Designing a nanobody against a Bacillales zeta toxin family protein

The target is a zeta toxin family protein from Bacillales, possibly a single domain of it: MNFIPTAVQYQKQSEYVQERKVLHSLIIDRNTINRVSKTPASAVLTAGGSGSGKSFFVNEFFLNSTEENYVLIDSDNIKEELPEYVEAVKNKNLDAADIVHKESGHIADSLLQFCISNSYSFIYDGTMSNYEKYDTLITNLKKSQFNISALYVDIDVDVALGRALTRAQVTGRAVPEHVIKETNLMSAKTFHKLFSRFDEAILFNNSKTIGSKDSMSPFAIKEHRKIKPVNFEEYQLFLQKVNS

The starting nanobody, numbered sequentially along its chain: QVQLVESGGGVVQTGDSLMLSCTVSGHNFSKYDLGWFRQTPRKQREFVAAIGSVLRYRIYGNSVKGRFTVSRDNAKNMVYLRMNSLKPEDTAVYFCAVNVPGAGNLMKPESYNYWGQGTQVTVSS

Predicted structure:
């Protein structure tokens, strides 16, 4: 490691220094401007491994709508609001994401808690690969009277690896192969384990050309307690992954 | 038996806005997926927009993204298509359609079980 992470640089005794706390508050304020408390507020939890293309589906189905004014909680987007990331990218530093990774995660967690505490509707953009983290989150959301919806994006792991390689060549940022493989599998298993706890869910497969008519059709939906397969072949592929 | 009736069509000028409505008869409206299609002479039906029952997810055709908005009112059994920044190329008969949940690609006409009679939208230069 030939850099000092900003989470190390700007913390003393596990507390961010005052100037950095001010930056965190500014980032939270910018991400929550014009939001209104609701009861029930809506939480959309994303699921799918690294390289699955979840951001495309979030943009197409939720952020291009005039219906709900969601706060987007995405630690990758938060990195772009940190000056060390902006400078590192400007200098074509391949460690740009790693320099701010932990701090962007801390800010995302603060933003999430801020939304829950204020009953602001949000999209939590994550892989859903950690069962305990998401089980606890869902419990807290239920206590705060949120409607809980989930968006799962499945992808064949070899397609995800290929897309990640292409993206690294363009952006200079690489996701380790083992992370892609692990999150691909664990997001499916975790999503399936938590399935009964979502009020609604919709499942897409993004193994084909992104944005094609096949990719824009869900392979399954959930209403209350029932799953309704839409594309039986893609649903069987998902179940094979879950049971592997 | 599901019946669909479109309304709100008419003649407008380029740049105008128009809202189409579709009233859907029957029980279980909240469980239906709903679509809007359009057809011009000499062409097959073109996908315009769809709104799902689950999560109210929305899909738009490329030619209408950013200009059209689909919405639904489950209490009134209605689906809407708000069309902004209309162009002469939007001139068509607009159809609403229902997909009974279970299977299908909402962008494909063959996924829809019931169709309305259509309403004409004409956009003048």
């Amino acid at each position: 490691m030939n850099f000092i992470p900003t989470a190390v640089q700007y913390q003393k005794q596990s507390e961010y220094v005052q100037e950095r706390k001010v930056l965190h508050s500014l980032i939270i304020d910018r991400n929550t401007i014009n939001r209104v408390s609701k009861t029930p507020a809506s939480a959309v939890l994303t699921a799918g491994g690294s390289g699955s293309g979840k951001s495309f589906f979030v943009n197409e189905f939720f952020l291009n709508s005039t219906e709900e004014n969601y706060v987007l909680i995405d630690s990758d987007n938060i990195k772009e609001e940190l000056p060390e990331y902006v400078e590192a990218v400007k200098n074509k530093n391949l460690d740009a994401a790693d320099i701010v990774h932990k701090e962007s995660g801390h800010i995302a967690d603060s933003l999430l808690q801020f939304c829950i505490s204020n009953s602001y509707s949000f999209i939590y953009d994550g892989t859903m690969s950690n069962y305990e983290k998401y089980d606890t989150l869902i419990t807290n959301l239920k206590k705060s009277q949120f409607n809980i919806s989930a968006l799962y994006v499945d992808i064949d792991v070899d397609v995800a690896l290929g897309r990640a390689l292409t993206r690294a060549q363009v952006t200079g940022r690489a996701v380790p192969e083992h992370v892609i493989k692990e999150t691909n599998l664990m997001s499916a298993k975790t999503f399936h384990k938590l399935f009964s706890r979502f009020d609604e869910a919709i499942l897409f497969n993004n193994s084909k050309t992104i944005g094609s008519k096949d990719s824009m059709s869900p392979f399954a939906i959930k209403e209350h307690r029932k799953i309704k397969p839409v594309n039986f072949e893609e649903y069987q592929l998902f179940l094979q992954k879950v049971n592997s | 038996q599901v019946q669909l009736v479109e309304s709100g069509g008419g003649v407008v000028q380029t740049g105008d806005s128009l809202m189409l409505s579709c009233t859907v008869s029957g029980h279980n409206f909240s469980k239906y997926d709903l679509g809007w299609f359009r057809q011009t002479p000499r062409k097959q039906r073109e996908f315009v927009a769809a709104i799902g029952s689950v999560l109210r997810y929305r899909i738009y055709g490329n030619s209408v993204k950013g200009r059209f908005t689909v919405s639904r009112d489950n209490a009134k059994n209605m689906v809407y298509l708000r069309m902004n920044s209309l162009k002469p190329e939007d001139t068509a008969v607009y159809f609403c359609a229902v997909n009974v949940p279970g299977a299908g690609n909402l962008m494909k006409p063959e996924s829809y079980n019931y169709w309305g009679q259509g309403t004409q939208v004409t956009v003048s230069s």

All structures and binding outcomes here are computed predictions, with no measurements behind them.

Problem 1. Is K108→Y, in the binder's CDR3, a predicted gain or loss for binding?

Solution. A gain. The starting design has no reliable pose, whereas Y108 rests against target K213. An aromatic ring plausibly suits that lysine's hydrocarbon stem better than another positive charge does. This variant becomes the baseline, the best design so far.

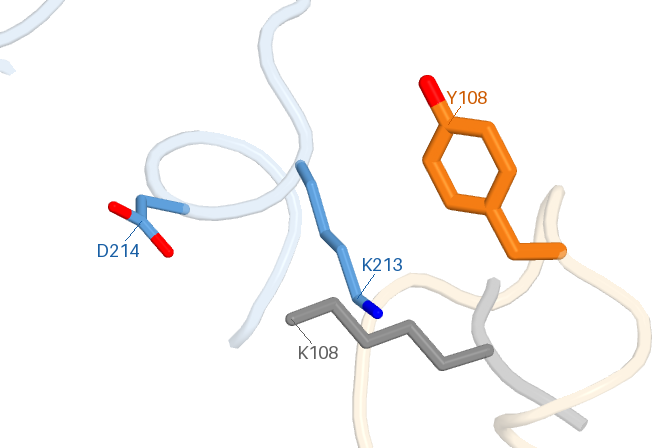
K108→Y near target K213 and D214, with the old side chain gray, the new one orange and target residues blue. Only one of the repeated predictions is pictured each time, with dashes for its possible hydrogen bonds; the text counts only contacts that most of the models share.

Problem 2. Is a variant with N105→D and Y108→I, both in CDR3, predicted to bind better or worse than the baseline?

Solution. Worse, with no dependable pose. Binder N105 hydrogen-bonds to the backbone of target K213, and aspartate lacks its side-chain donor. Isoleucine removes the ring lying against the same lysine. Either could be responsible, and the baseline stays.

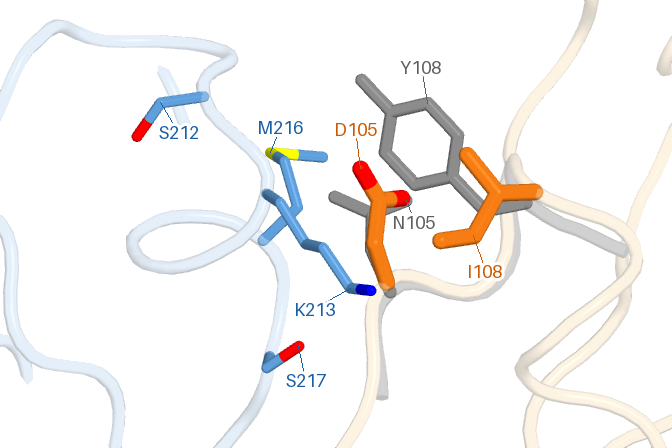
N105→D and Y108→I near target S212, K213, M216 and S217.

Problem 3. Does modelled binding get worse or better with P101→N in CDR3?

Solution. Most likely neither. P101 grazes target I221 and E223, while N101 forms a backbone hydrogen bond with target K228. Meanwhile binder Y57 loses target F204, and binder I59 loses target F61. These effects may cancel, and the change is not adopted.

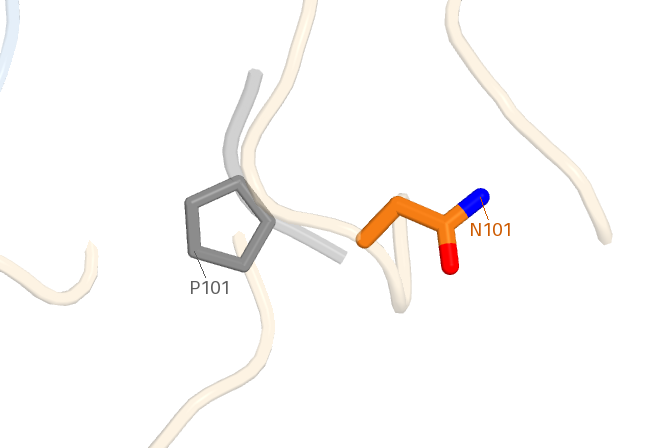
P101→N, with no target residue close enough to draw.

Problem 4. What is the expected affinity change for Y57→S with R58→I, in CDR2?

Solution. A large decrease, so neither is kept. Binder Y57 lies against target F61, I202 and F204, while binder R58 hydrogen-bonds to target S65 and forms a salt bridge with target E67. The variant cannot be placed reliably, perhaps because it gives up both an aromatic surface and a complementary charge.

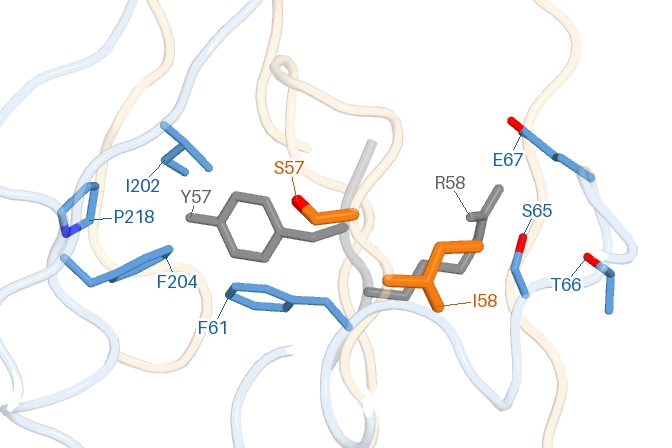
Y57→S and R58→I near target F61, S65, E67, I202 and F204.

Problem 5. What verdict do the predictions give L55→R with I59→A, in CDR2?

Solution. Very unfavourable, and the baseline stands. Binder L55 nestles among target F62, S149, E200, A201 and I202, and binder I59 meets target F61. Arginine brings charge to a largely nonpolar spot and alanine shortens a hydrophobic contact. Either might explain why no credible pose remains.

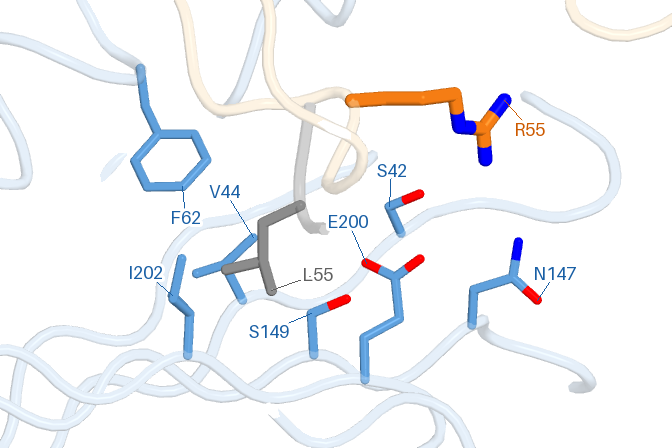
L55→R near target V44, F62, S149, E200 and I202.

Problem 6. On predicted binding, what is the call on R58→N in CDR2 with G104→N in CDR3: keep, cut or indifferent?

Solution. Cut; binding is expected to worsen sharply, and the pose becomes uncertain. Asparagine cannot reproduce the salt bridge from binder R58 to target E67. It also adds bulk where binder G104 skims target S217. The two effects cannot be separated here.

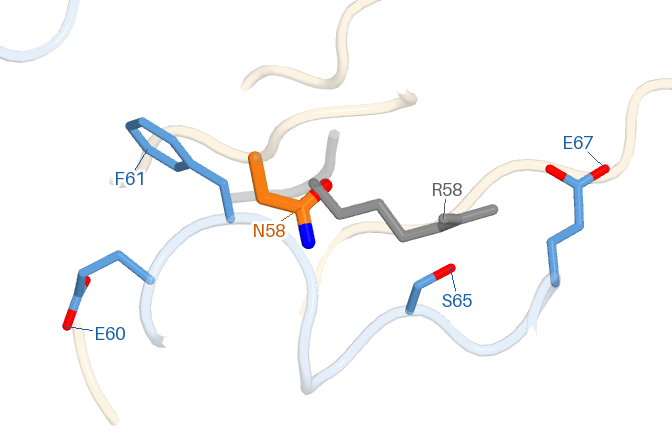
R58→N near target E60, F61, S65 and E67.

Problem 7. Would Y108→F, in CDR3, be a gain or a loss for modelled binding?

Solution. A loss, so tyrosine stays. Y108 sits against target K213, but F108 only brushes it. The ring alone seems insufficient. The hydroxyl may help position it, although no hydrogen bond appears to explain this.

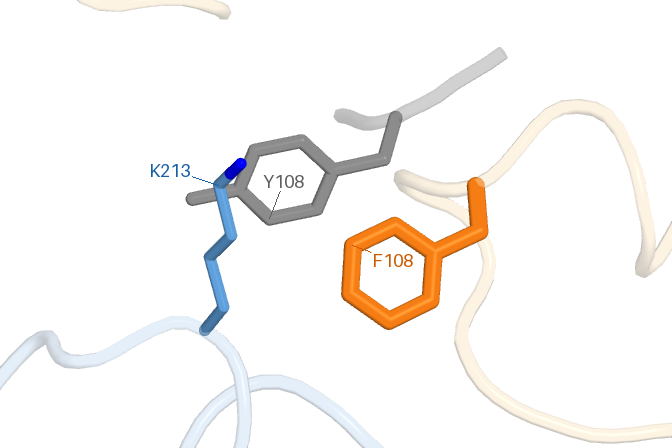
Y108→F beside target K213.

Problem 8. Should D33→S in CDR1 with P101→N in CDR3 bind better or worse than the baseline in the model?

Solution. Far better, and this variant becomes the baseline. N101 again makes a backbone hydrogen bond with target K228. In CDR2, V54 gains contact with target I202, Y57 reaches target F62, and R58 forms a salt bridge with target E68. Since P101→N alone was neutral, D33→S appears to matter, by itself or in partnership. Neither D33 nor S33 touches the target consistently, so any effect is probably indirect, perhaps through loop shape.

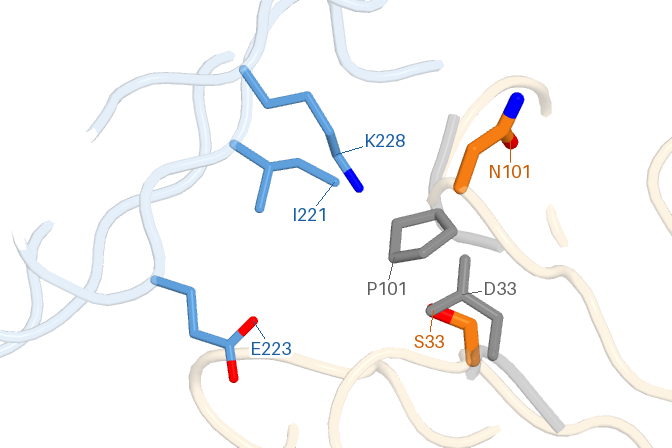
D33→S and P101→N, with target I221, E223 and K228.

Problem 9. Does predicted binding get worse or better with G104→H in CDR3?

Solution. Much worse, most likely, so glycine stays. G104 passes lightly over target M216, S217 and P218, and with histidine no trustworthy pose emerges. The loop may need glycine's small size or backbone flexibility.

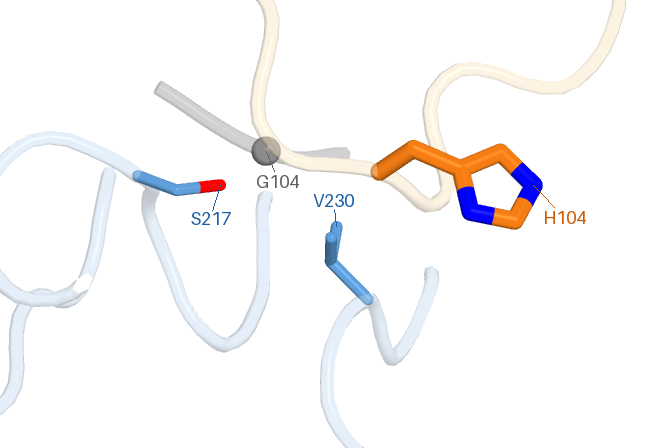
G104→H near target S217 and V230.

Problem 10. What affinity change is expected for K31→S in CDR1 with N105→D in CDR3?

Solution. A large decrease, with no reliable pose, and both are dropped. Binder K31 only grazes target E223. Binder N105 hydrogen-bonds to the backbone of target K213, leans on target M216 and has a backbone hydrogen bond with target S217. Losing its amide is the more tempting explanation, but N105→D is never tested alone.

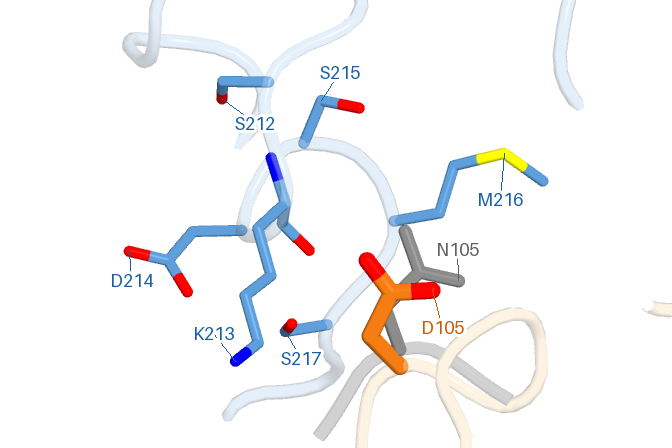
N105→D near the target loop from S212 to S217.

Problem 11. What is the predicted verdict on I59→N in CDR2?

Solution. Strongly unfavourable, so isoleucine remains. I59 nestles against target F61 and M216. N59 still meets F61 and hydrogen-bonds to the M216 backbone, but the binder shifts. Binder Y57 gains target P218 and binder M107 gains target K213, while binder V54, L55 and Y57 lose target I202, A201 and F62, respectively. The new hydrogen bond apparently cannot replace isoleucine's hydrophobic fit.

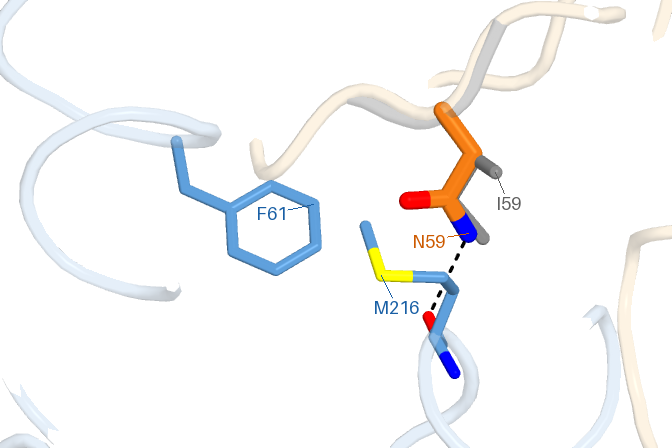
I59→N beside target F61 and M216.

Problem 12. Going by the predictions, is R58→K in CDR2 with Y108→P in CDR3 a keep, a cut or indifferent?

Solution. Cut; modelled binding falls steeply. R58 has a backbone-to-backbone hydrogen bond with target F61 and a salt bridge with target E68. K58 retains the charge but makes only glancing contacts, and P108 loses target K213. The binder moves, gaining contacts with target P218 and I221, but its V54 leaves target I202 and its L55 leaves target E200 and A201. Neither change can be singled out.

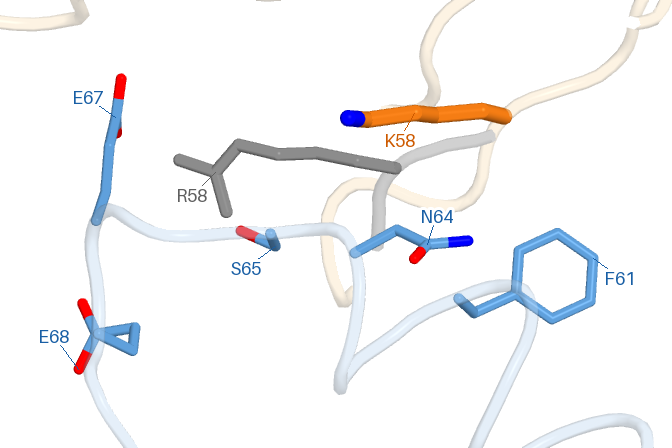
R58→K near target F61, N64, S65, E67 and E68.

Problem 13. Is I59→L in CDR2 with G104→L in CDR3 a computed gain or loss for binding?

Solution. A large loss, leaving the baseline in place. L59 keeps target M216 but not F61, and L104 reaches target V230. In the altered pose, binder L55 picks up target F61 but loses E200 and A201, and binder Y57 loses target F62. Different branching at 59 or extra bulk at 104 could be displacing CDR2.

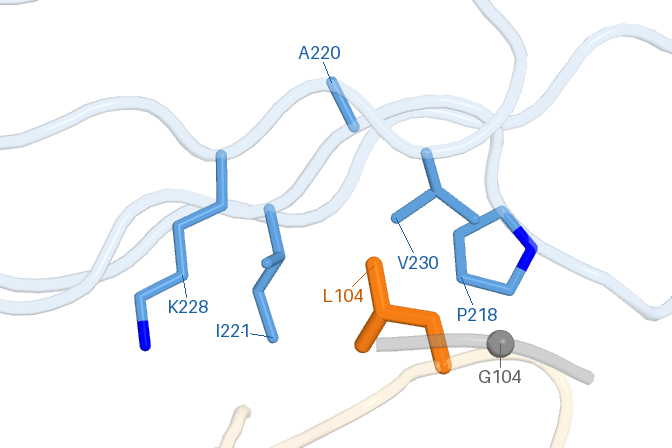
G104→L near target P218, A220, I221, K228 and V230.

Problem 14. Is L55→K with I59→F, in CDR2, expected to bind better or worse than the baseline?

Solution. Far worse, with no convincing pose, so neither is adopted. Lysine puts charge where binder L55 fits against target F62, A201 and I202. Phenylalanine may be too bulky for binder I59's place by target F61 and M216. Either could be the cause.

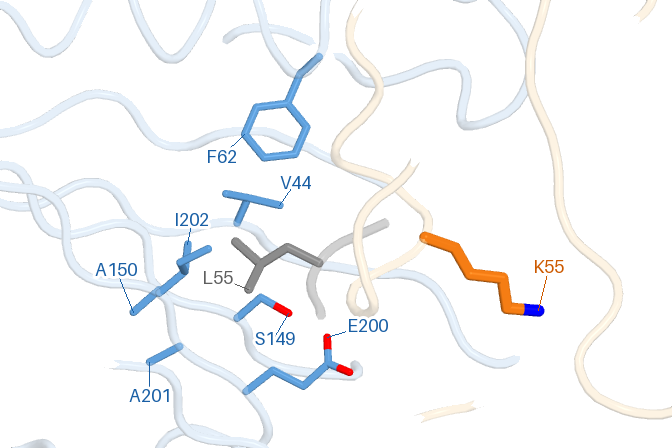
L55→K near target V44, F62, S149, E200, A201 and I202.

The best design overall carries D33→S, P101→N and K108→Y, has a confidently modelled interface and is predicted to bind far better than the start: QVQLVESGGGVVQTGDSLMLSCTVSGHNFSKYSLGWFRQTPRKQREFVAAIGSVLRYRIYGNSVKGRFTVSRDNAKNMVYLRMNSLKPEDTAVYFCAVNVNGAGNLMYPESYNYWGQGTQVTVSS

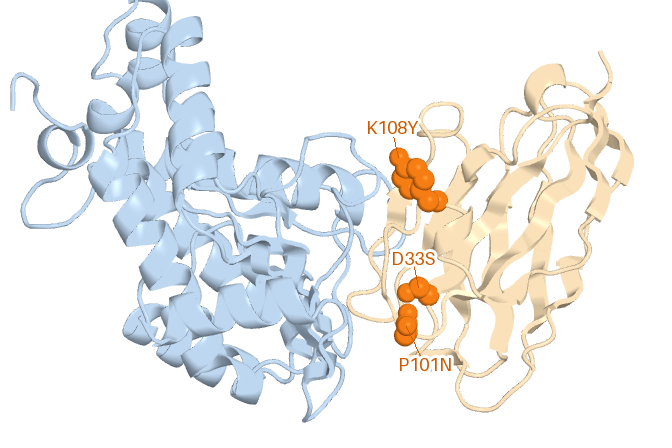
The final complex, with the target pale blue, the binder pale orange and side chains that differ from the start as orange spheres.

The predictions favor a hydrophobic CDR2, with V54, L55, Y57 and I59 covering target F61, F62, I202 and M216, and R58 supplying a positive charge for target E68. The binder's framework adds K65 paired with target E60, Y60 against target N64 and T69 against target E67. In CDR3, they favor glycine at 104, an amide at 105 for the target's K213 backbone, and Y108 against that lysine, which also forms a salt bridge with binder E110. Binder S33 and N101 are best kept together.

The clearest things to avoid in the binder, each modelled alone, are asparagine at 59, histidine at 104 and phenylalanine at 108. Paired changes also caution against positive charge at 55, aspartate at 105, other bulk at 104, and other replacements for Y57, R58 or I59.